The target is a kinase from Enterococcus, possibly a single domain of it: MEVILLMGLQASGKSTFYKRYFSDSHLRLNLDMLNTRYKEKQLLSTCLEISQSVVIDNTNPTKLDRQRYFQLAGRADVTFIGYYFQSKLAECLKRNQQRTGQAHLPEIALKATAAKLELPDFDEGFSQLYYVTQTADQGFDIKEWENEI

The starting antibody Fv, with VH and VL each numbered sequentially: VH: DVQLQESGPSLVKPSQTLSLTCSVTGDSVSSGSWSWIRKFPGNRLEYMGYVNYRGNIYYNPSLKSRISITRDTSKNQYYLDLNSVTTEDTATYYCANRIGKYWGQGTLVTVSA VL: DIVLTQSPATLSVTPGNSVSLSCRASQSVGPLFHWYQQKSHESPRLLIKYIYSRASGIPSRFSGSGSGTDFTLSINSVETEDFGMYFCQQSSSPNWTFGGGTKLEIK

Backbone model:
């Protein structure tokens, strides 16, 4: 089974990426929907028990924040794949201004998250890592994480 | 620019170890990710495994008990060892970078008594 | 293992016409899906990476599309240099797999 970690600032394209590529095969775990780390942990534990592949659709900004998933799901039969989304603060602030309801965030929250972003590393436990940028026409450009970013 | 060249025996006896070398020029083995792929008679391709720039290794699970991929950064080479070969291991063997942008020319290895 | 099923096995086309090659995965592979070309006595050549992205030096007549389990390679106005084998490949699961190939040949 796969555990996929999406990483990057809010409004960087993570939820759109999930819906486009994973929504028919991977259960989405998202703290904005679940509201608590307790619900997230219980659902992830259940998915691990039944071998249901998941996408962790959160900002996941620091190595410490990501460590919880490797500690909970670190098993020989689990593959960890990471997608780090280009997180240009100015672009994300523009996109956030056009969001409505629960998807909209205060500017201070985006700035705080941007300030603590840490690039992912294979030593965290990823078997595959990718860098993702949004393109025109709501597409995505994907590059392998080969220490060239 | 980047070039890969396979070398090794063209004939190996059953139960022996198949050993191949890939020589890399135009890039450092230590800075890239490098793979082995084979093509069987009948045009079936099989991904055998890779080593990434940090030295982390992936093996195809169907080969995991028999395969070894190693590298020597001082010679700018990486290697394939496949143990306990049978006639079913007869194939053209390619070295390539991980995503297959650069490929060697391929080397046919026949496993025959 | 994720099985990739390519169809048709052989496709005959007159140069100048357009074609589509199909690849179906036994389970979703997300964006980790690629196309290769292999001509006789040559090594494979990367055409399309990550479903849509042409590799460096690939003509714009080649394009990729699809999502989930269903993927298509399109060649607009086939040229004589395009004849050969085409393989799909997935890199989503730990056991990376190839399709069985489609032979593109002159009609």
């Amino acid at each position: 089974m796969e555990v996929i970690l999406l990483m990057g600032l809010q409004a960087s394209g993570k939820s759109t990426f999930y819906k486009r590529y994973f929504s028919d095969s991977h259960l989405r775990l998202n703290l904005d929907m679940l509201n608590t780390r307790y619900k997230e942990k219980q659902l992830l534990s259940t998915c691990l028990e039944i071998s249901q592949s998941v996408v962790i659709d959160n900002t996941n900004p620091t190595k410490l924040d990501r460590q919880r998933y490797f500690q909970l799901a670190g098993r020989a039969d689990v593959t960890f794949i990471g997608y780090y989304f280009q997180s240009k603060l100015a672009e994300c602030l523009k996109r956030n201004q056009q969001r409505t309801g629960q998807a909209h965030l205060p500017e201070i929250a985006l700035k705080a998250t941007a300030a603590k972003l840490e690039l992912p590393d294979f030593d965290e436990g990823f078997s595959q890592l990718y860098y993702v940028t949004q393109t025109a026409d709501q597409g995505f450009d994907i590059k392998e994480w080969e220490n060239e970013i | 620019d980047v070039q890969l060249q396979e070398s090794g025996p063209s004939l190996v006896k059953p139960s022996q170890t198949l050993s191949l070398t890939c020589s890399v020029t135009g890039d450092s083995v230590s800075s890239g990710s490098w793979s082995w792929i084979r093509k069987f008679p009948g045009n079936r391709l099989e991904y055998m495994g890779y080593v990434n720039y940090r030295g982390n290794i992936y093996y195809n699970p169907s080969l995991k008990s028999r395969i070894s991929i190693t590298r020597d950064t001082s010679k700018n080479q990486y290697y394939l060892d496949l143990n306990s070969v049978t006639t079913e291991d007869t194939a053209t063997y390619y070295c390539a970078n991980r995503i297959g942008k650069y490929w060697g020319q391929g080397t046919l290895v026949t496993v025959s008594a | 293992d994720i099985v990739l099923t390519q169809s048709p096995a052989t496709l005959s086309v007159t140069p100048g016409n357009s074609v589509s090659l199909s690849c179906r995965a036994s389970q979703s592979v997300g964006p980790l899906f690629h196309w290769y070309q292999q001509k006789s006595h040559e090594s494979p050549r990367l055409l399309i990476k990550y479903i849509y992205s042409r590799a460096s030096g690939i003509p714009s007549r080649f394009s990729g599309s699809g999502s989930g389990t269903d993927f298509t390679l399109s060649i607009n106005s086939v040229e004589t240099e395009d004849f050969g084998m085409y393989f799909c490949q997935q890199s989503s699961s730990p056991n990376w797999t190839f399709g069985g190939g489609t032979k593109l040949e002159i009609k």

Every structure and every outcome that follows is computed, and none has been measured.

We begin with VH Y53F and VH R54K. The model places this mutant above the starting design, making it the incumbent that we build on. Both positions lie in CDR-H2. VH F53 keeps the tyrosine's packing against target F122, E146 and N147 and adds W145, so the hydroxyl seems dispensable. VH K54 keeps the salt bridge to target D121 but gives up the one to D123. We cannot say which mutation brings the gain.

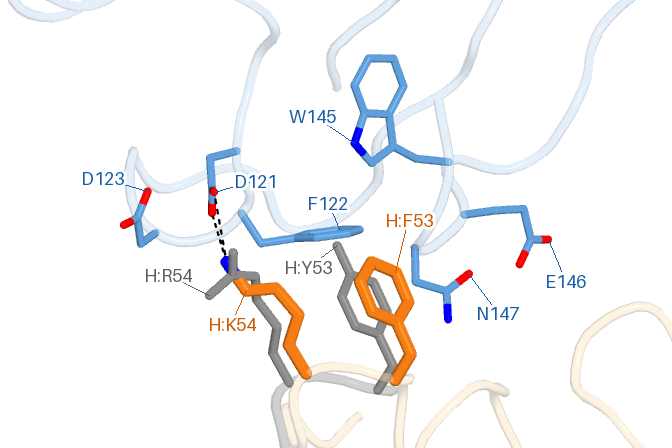
VH Y53F and R54K beside target D121, F122, D123 and W145 to N147, with old side chains gray, new ones orange and target residues blue. The close-ups each come from a single predicted structure, whose polar contacts are dashed; the description keeps to bonds found in a majority of the models.

Next come VH I99V and VL Y50W, predicted to be strongly unfavorable for binding, so the incumbent stays. VH I99 in CDR-H3 had rested against target E144, and VL Y50 in CDR-L2 against target Y130 and I142. Valine shortens one side chain and tryptophan enlarges the other. Either might spoil the fit, but the model cannot place this mutant reliably.

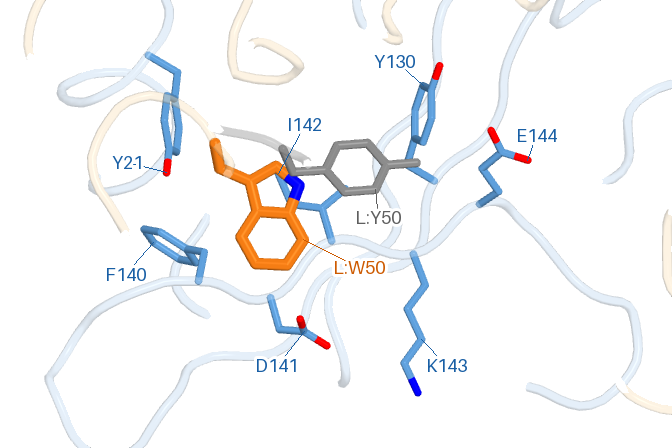
VL Y50W near target Y21, Y130 and F140 to E144.

Now we make VH G32K, VH S33N, VL L32H and VL S92I. The predicted outcome is an improvement, and all four carry forward. In CDR-H1, two positions that had no stable contact now engage: VH K32 forms a salt bridge with target E146, and VH N33 touches E144 and hydrogen-bonds to the backbone of W145. Neighboring VH S30 and S31 gain backbone hydrogen bonds to target N147.

In CDR-L1, VL H32 keeps the leucine's contact with target Y130 and adds packing and a hydrogen bond to Y83, as a polar ring can. In CDR-L3, VL I92 trades a hydrogen bond to target E2 for packing there, plus a backbone hydrogen bond to Q128. Together these gains plausibly outweigh the contacts lost by VH I99 and VL P31.

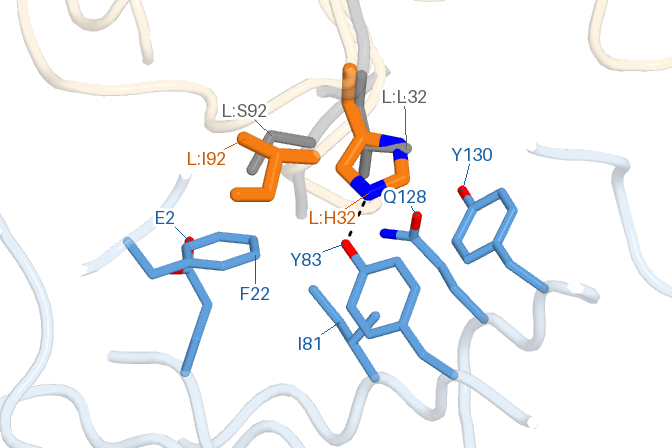
VL S92I and L32H among target E2, F22, I81, Y83, Q128 and Y130.

Take VH D27R with VL I92T. From what the model says, they likely diminish binding, and we keep neither. VH R27 gives CDR-H1 a new salt bridge to target E148. But the smaller, more polar VL T92 only grazes target E2 and Q128, where isoleucine had packed and made a backbone hydrogen bond. That loss may matter more than the added charge pair.

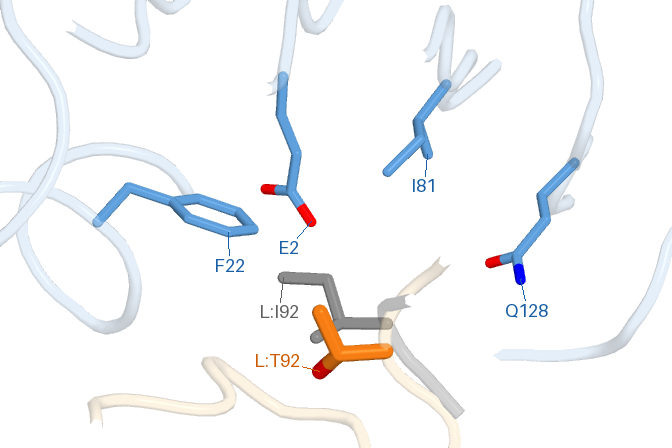
VL I92T with target E2, F22, I81 and Q128.

Scoring of VH N33K, VH Y58E, VL S28D and VL P31Y puts the mutant far below the incumbent. No dependable complex emerges, so we have only the old contacts to reason from. VH N33 bonded to the target's W145 backbone, VL S28 bonded to target S25, and VH Y58 had no lasting contact. VL P31 in CDR-L1 nestled against target Y21, F22 and I142, where a tyrosine might be too bulky.

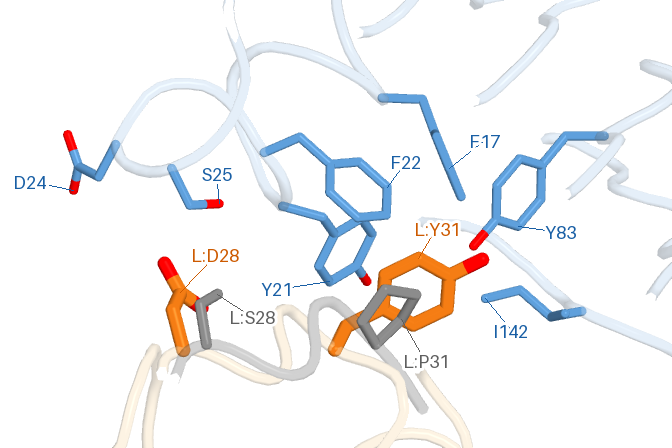
VL P31Y and S28D, laid onto the incumbent's pose, near target F17, Y21, F22, S25, Y83 and I142.

VH F53W with VH N56D is predicted to be very unfavorable for binding. VH W53 hydrogen-bonds to the target's W145 backbone, while VH N33 loses its own bond there. Both VH W53 and K54 come away from target F122, suggesting that the larger ring fits poorly. VH N56 only brushed target F122 and D123; the aspartate makes no stable contact and may be repelled by D123.

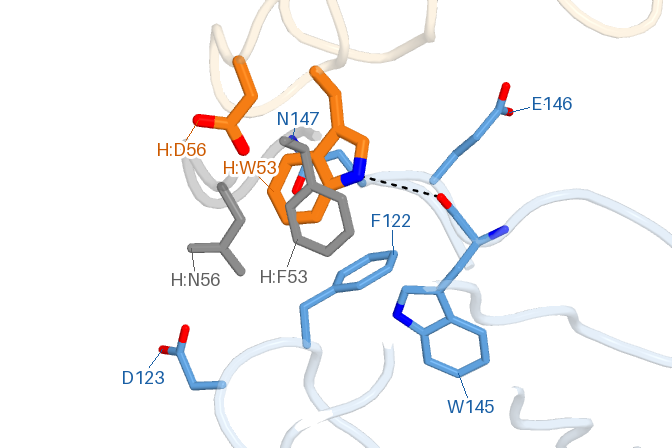
VH F53W and N56D beside target F122, D123 and W145 to N147.

We change the binder by VH I99K and VL S28Q. Predicted binding is about the same, and the incumbent holds. Where isoleucine hardly reached target E144, VH K99 packs against it, bonds to it through the backbone and forms a salt bridge with E146. But VH K32 loses its bridge to that same glutamate, so the charge pair seems simply to change hands. VL Q28 swaps a hydrogen bond to target S25 for packing.

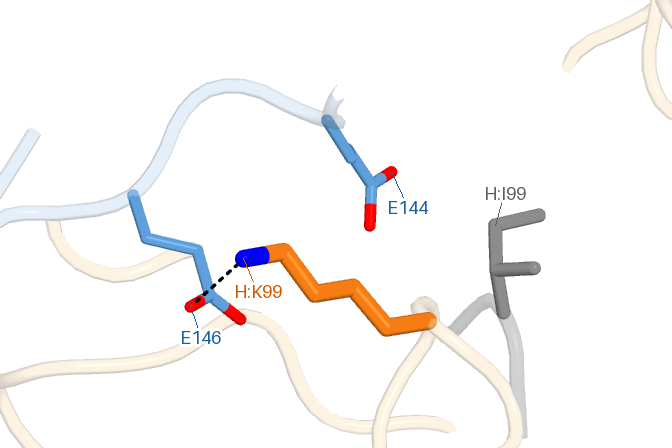
VH I99K with target E144 and E146.

For VH Y50A, VH F53Y, VH R98P and VL S28D, the model expects much weaker binding. VH Y53 and VL D28 keep their predecessors' contacts, so suspicion falls on the other two. VH A50 in CDR-H2 loses the hydrogen bond to the target's S127 backbone, and VH P98 in CDR-H3 loses the packing and salt bridge with target E144. Proline may also distort its loop. The polar contacts of VH K32 and N33 vanish too.

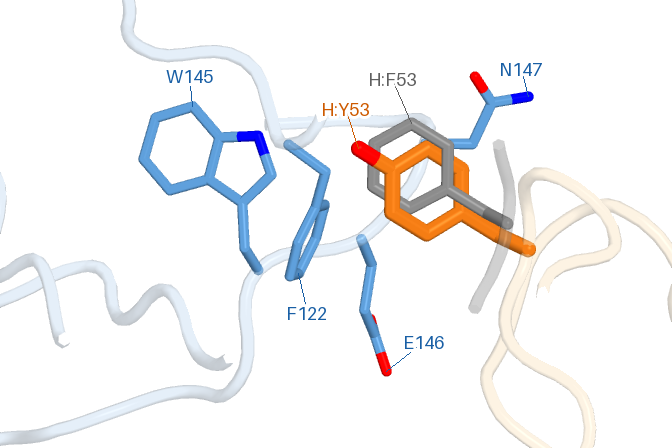
VH F53Y against target F122 and W145 to N147.

VL Y50T with VL S91H falls below the incumbent in the prediction. VL T50 still touches target I142 but, lacking the ring, no longer reaches Y130. In CDR-L3, VL H91 loses the serine's backbone hydrogen bond to target Q128 and only skims Y130, while VL I92 lets go of E2 and Q128. A new salt bridge from VL K49 to target D141 apparently cannot compensate.

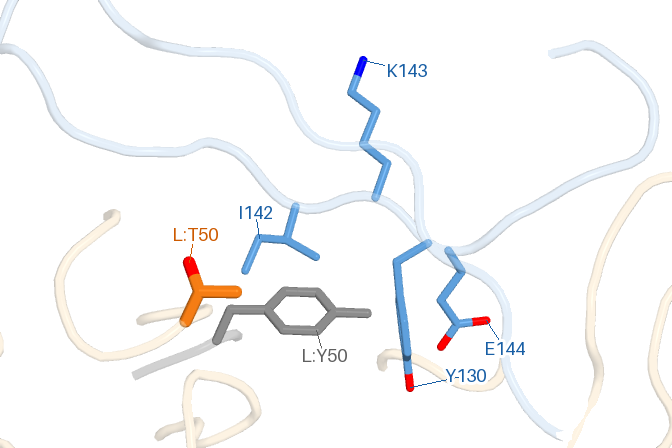
VL Y50T near target Y130 and I142 to E144.

VH D27S, VH S31F, VH R98I and VL Y50P together are predicted to be highly unfavorable. The model finds no convincing pose, so the cause stays open. VH D27 had no regular partner, but the other three did: VH S31 bonded backbone to backbone with target N147, VH R98 paired with E144, and VL Y50 covered Y130 and I142.

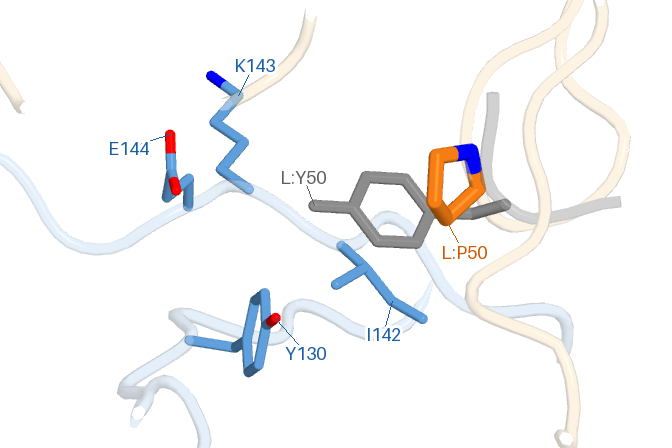
VL Y50P, laid onto the incumbent's pose, near target Y130 and I142 to E144.

Now we introduce VH R98L and VL S91Q. The computed outcome is an improvement, and this mutant becomes the incumbent. VH L98 gives up the salt bridge to target E144 and scarcely touches it. Yet VL Y50 now packs against E144 and hydrogen-bonds to it, and VH I99 regains contact there. Perhaps the arginine's departure lets these neighbors engage the glutamate. VL Q91 keeps the backbone hydrogen bond to target Q128, though VL I92 loses its own.

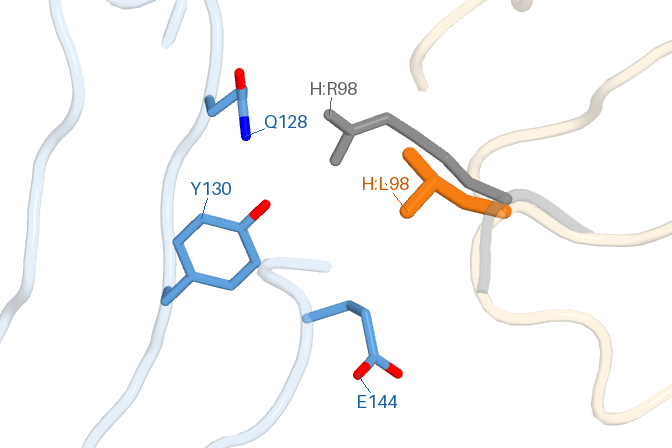
VH R98L with target Q128, Y130 and E144.

VH S30G, VH F53I, VH I99D and VL Y50G likely weaken binding, according to the model. VH G30 loses the bond to target N147, and VH I53 keeps only target F122 from the ring's broad footprint. VH D99 sets a negative charge beside target E144, and VL G50 abandons Y130, I142 and E144. The pose shifts, and new CDR-H2 hydrogen bonds to the target's F126 and S127 backbone do not appear to repay these losses.

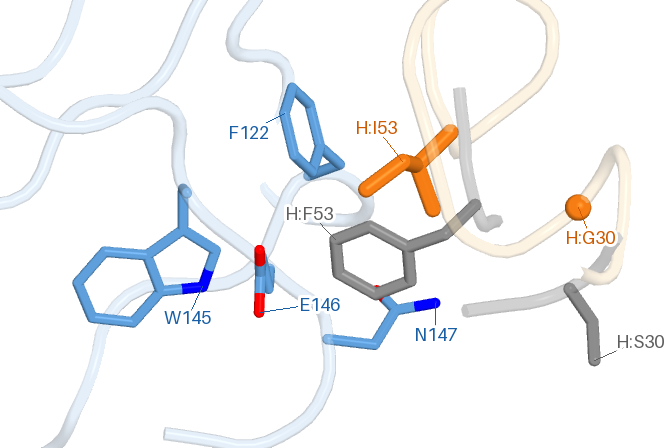
VH F53I and S30G beside target F122 and W145 to N147.

Scoring of VH S30K and VH L98R places the mutant below the incumbent. VH K30 retains the backbone bond to target N147. The restored VH R98 looks well connected, with a salt bridge to target E144 and hydrogen bonds to Q128 and Y130. However, VL Y50 and VH I99 both lose E144. This fits the idea that arginine displaces more useful partners, although VH K30 could also contribute.

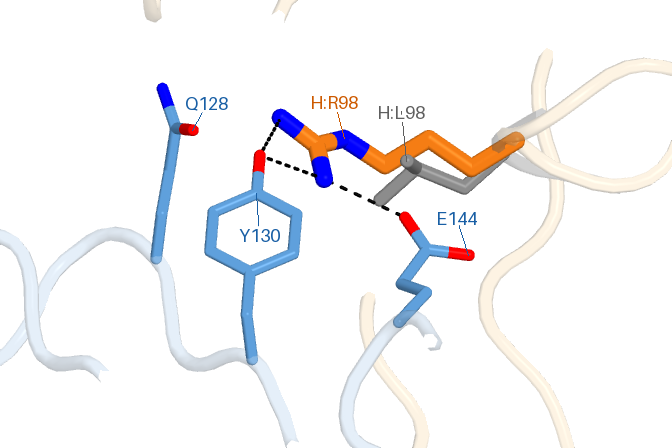
VH L98R with target Q128, Y130 and E144.

The reversions VH K32G and VL I92S are predicted to be unfavorable for binding. Glycine loses the lysine's packing on target E146, and nearby VH S30 loses its bond to N147. Serine gives up the contact that VL I92 makes with target F22 in the incumbent, and only grazes E2. The longer side chains seem useful as a pair, though we cannot separate them.

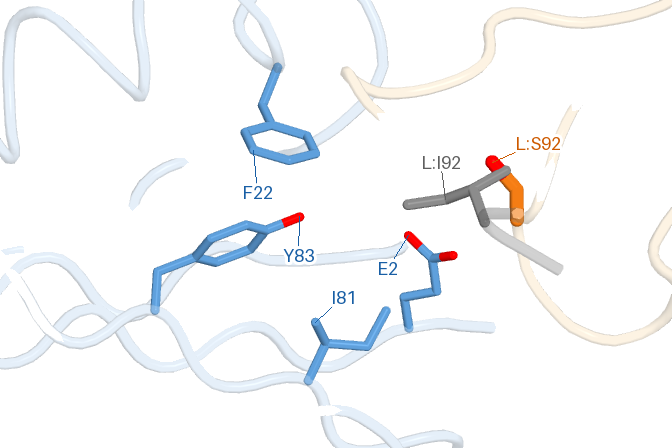
VL I92S among target E2, F22, I81 and Y83.

The best design therefore carries VH G32K, S33N, Y53F, R54K and R98L with VL L32H, S91Q and S92I. Its interface is modelled with confidence, and its predicted binding is far better than that of the start.

Its sequence is: VH: DVQLQESGPSLVKPSQTLSLTCSVTGDSVSSKNWSWIRKFPGNRLEYMGYVNFKGNIYYNPSLKSRISITRDTSKNQYYLDLNSVTTEDTATYYCANLIGKYWGQGTLVTVSA VL: DIVLTQSPATLSVTPGNSVSLSCRASQSVGPHFHWYQQKSHESPRLLIKYIYSRASGIPSRFSGSGSGTDFTLSINSVETEDFGMYFCQQQISPNWTFGGGTKLEIK

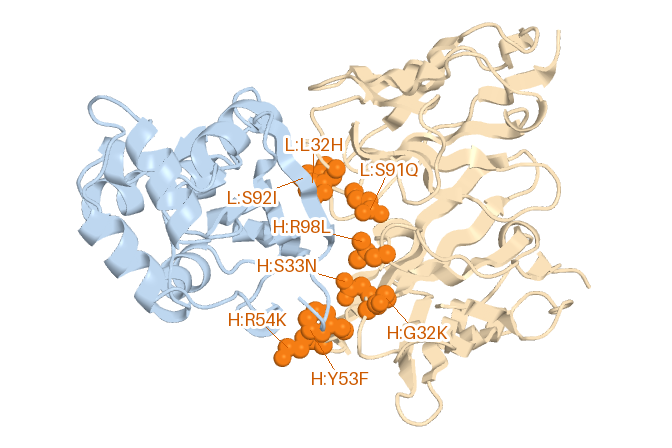
The whole final complex, with the target pale blue, the binder pale orange and side chains that differ from the start as orange spheres.

So what does this target want? Because mutations always came in groups, the predictions favor combinations more firmly than any single residue. Along the target's acidic W145 to E148 loop, they favor a CDR-H1 that hydrogen-bonds through the backbone at VH 30 and 31, with lysine at VH 32 and asparagine at VH 33. In CDR-H2, they favor phenylalanine at VH 53 spanning target F122 and that loop, a positive charge at VH 54 facing D121 and D123, and tyrosine at VH 50 reaching the S127 backbone.

On the target's aromatic patch and strands, they favor compact proline at VL 31 and isoleucine at VL 92 against F22, histidine at VL 32 against Y83 and Y130, and a backbone bond from VL 91 to Q128. They also favor tyrosine at VL 50 across target Y130, I142 and E144, with leucine at VH 98 leaving E144 accessible to it and to VH I99.

The predictions argue against replacing VL Y50, resizing the ring at VH 53, shrinking VL I92, or bringing acidic side chains near the target's own. They also caution against chasing salt bridges, since a new one can come at the cost of a neighbor's contacts.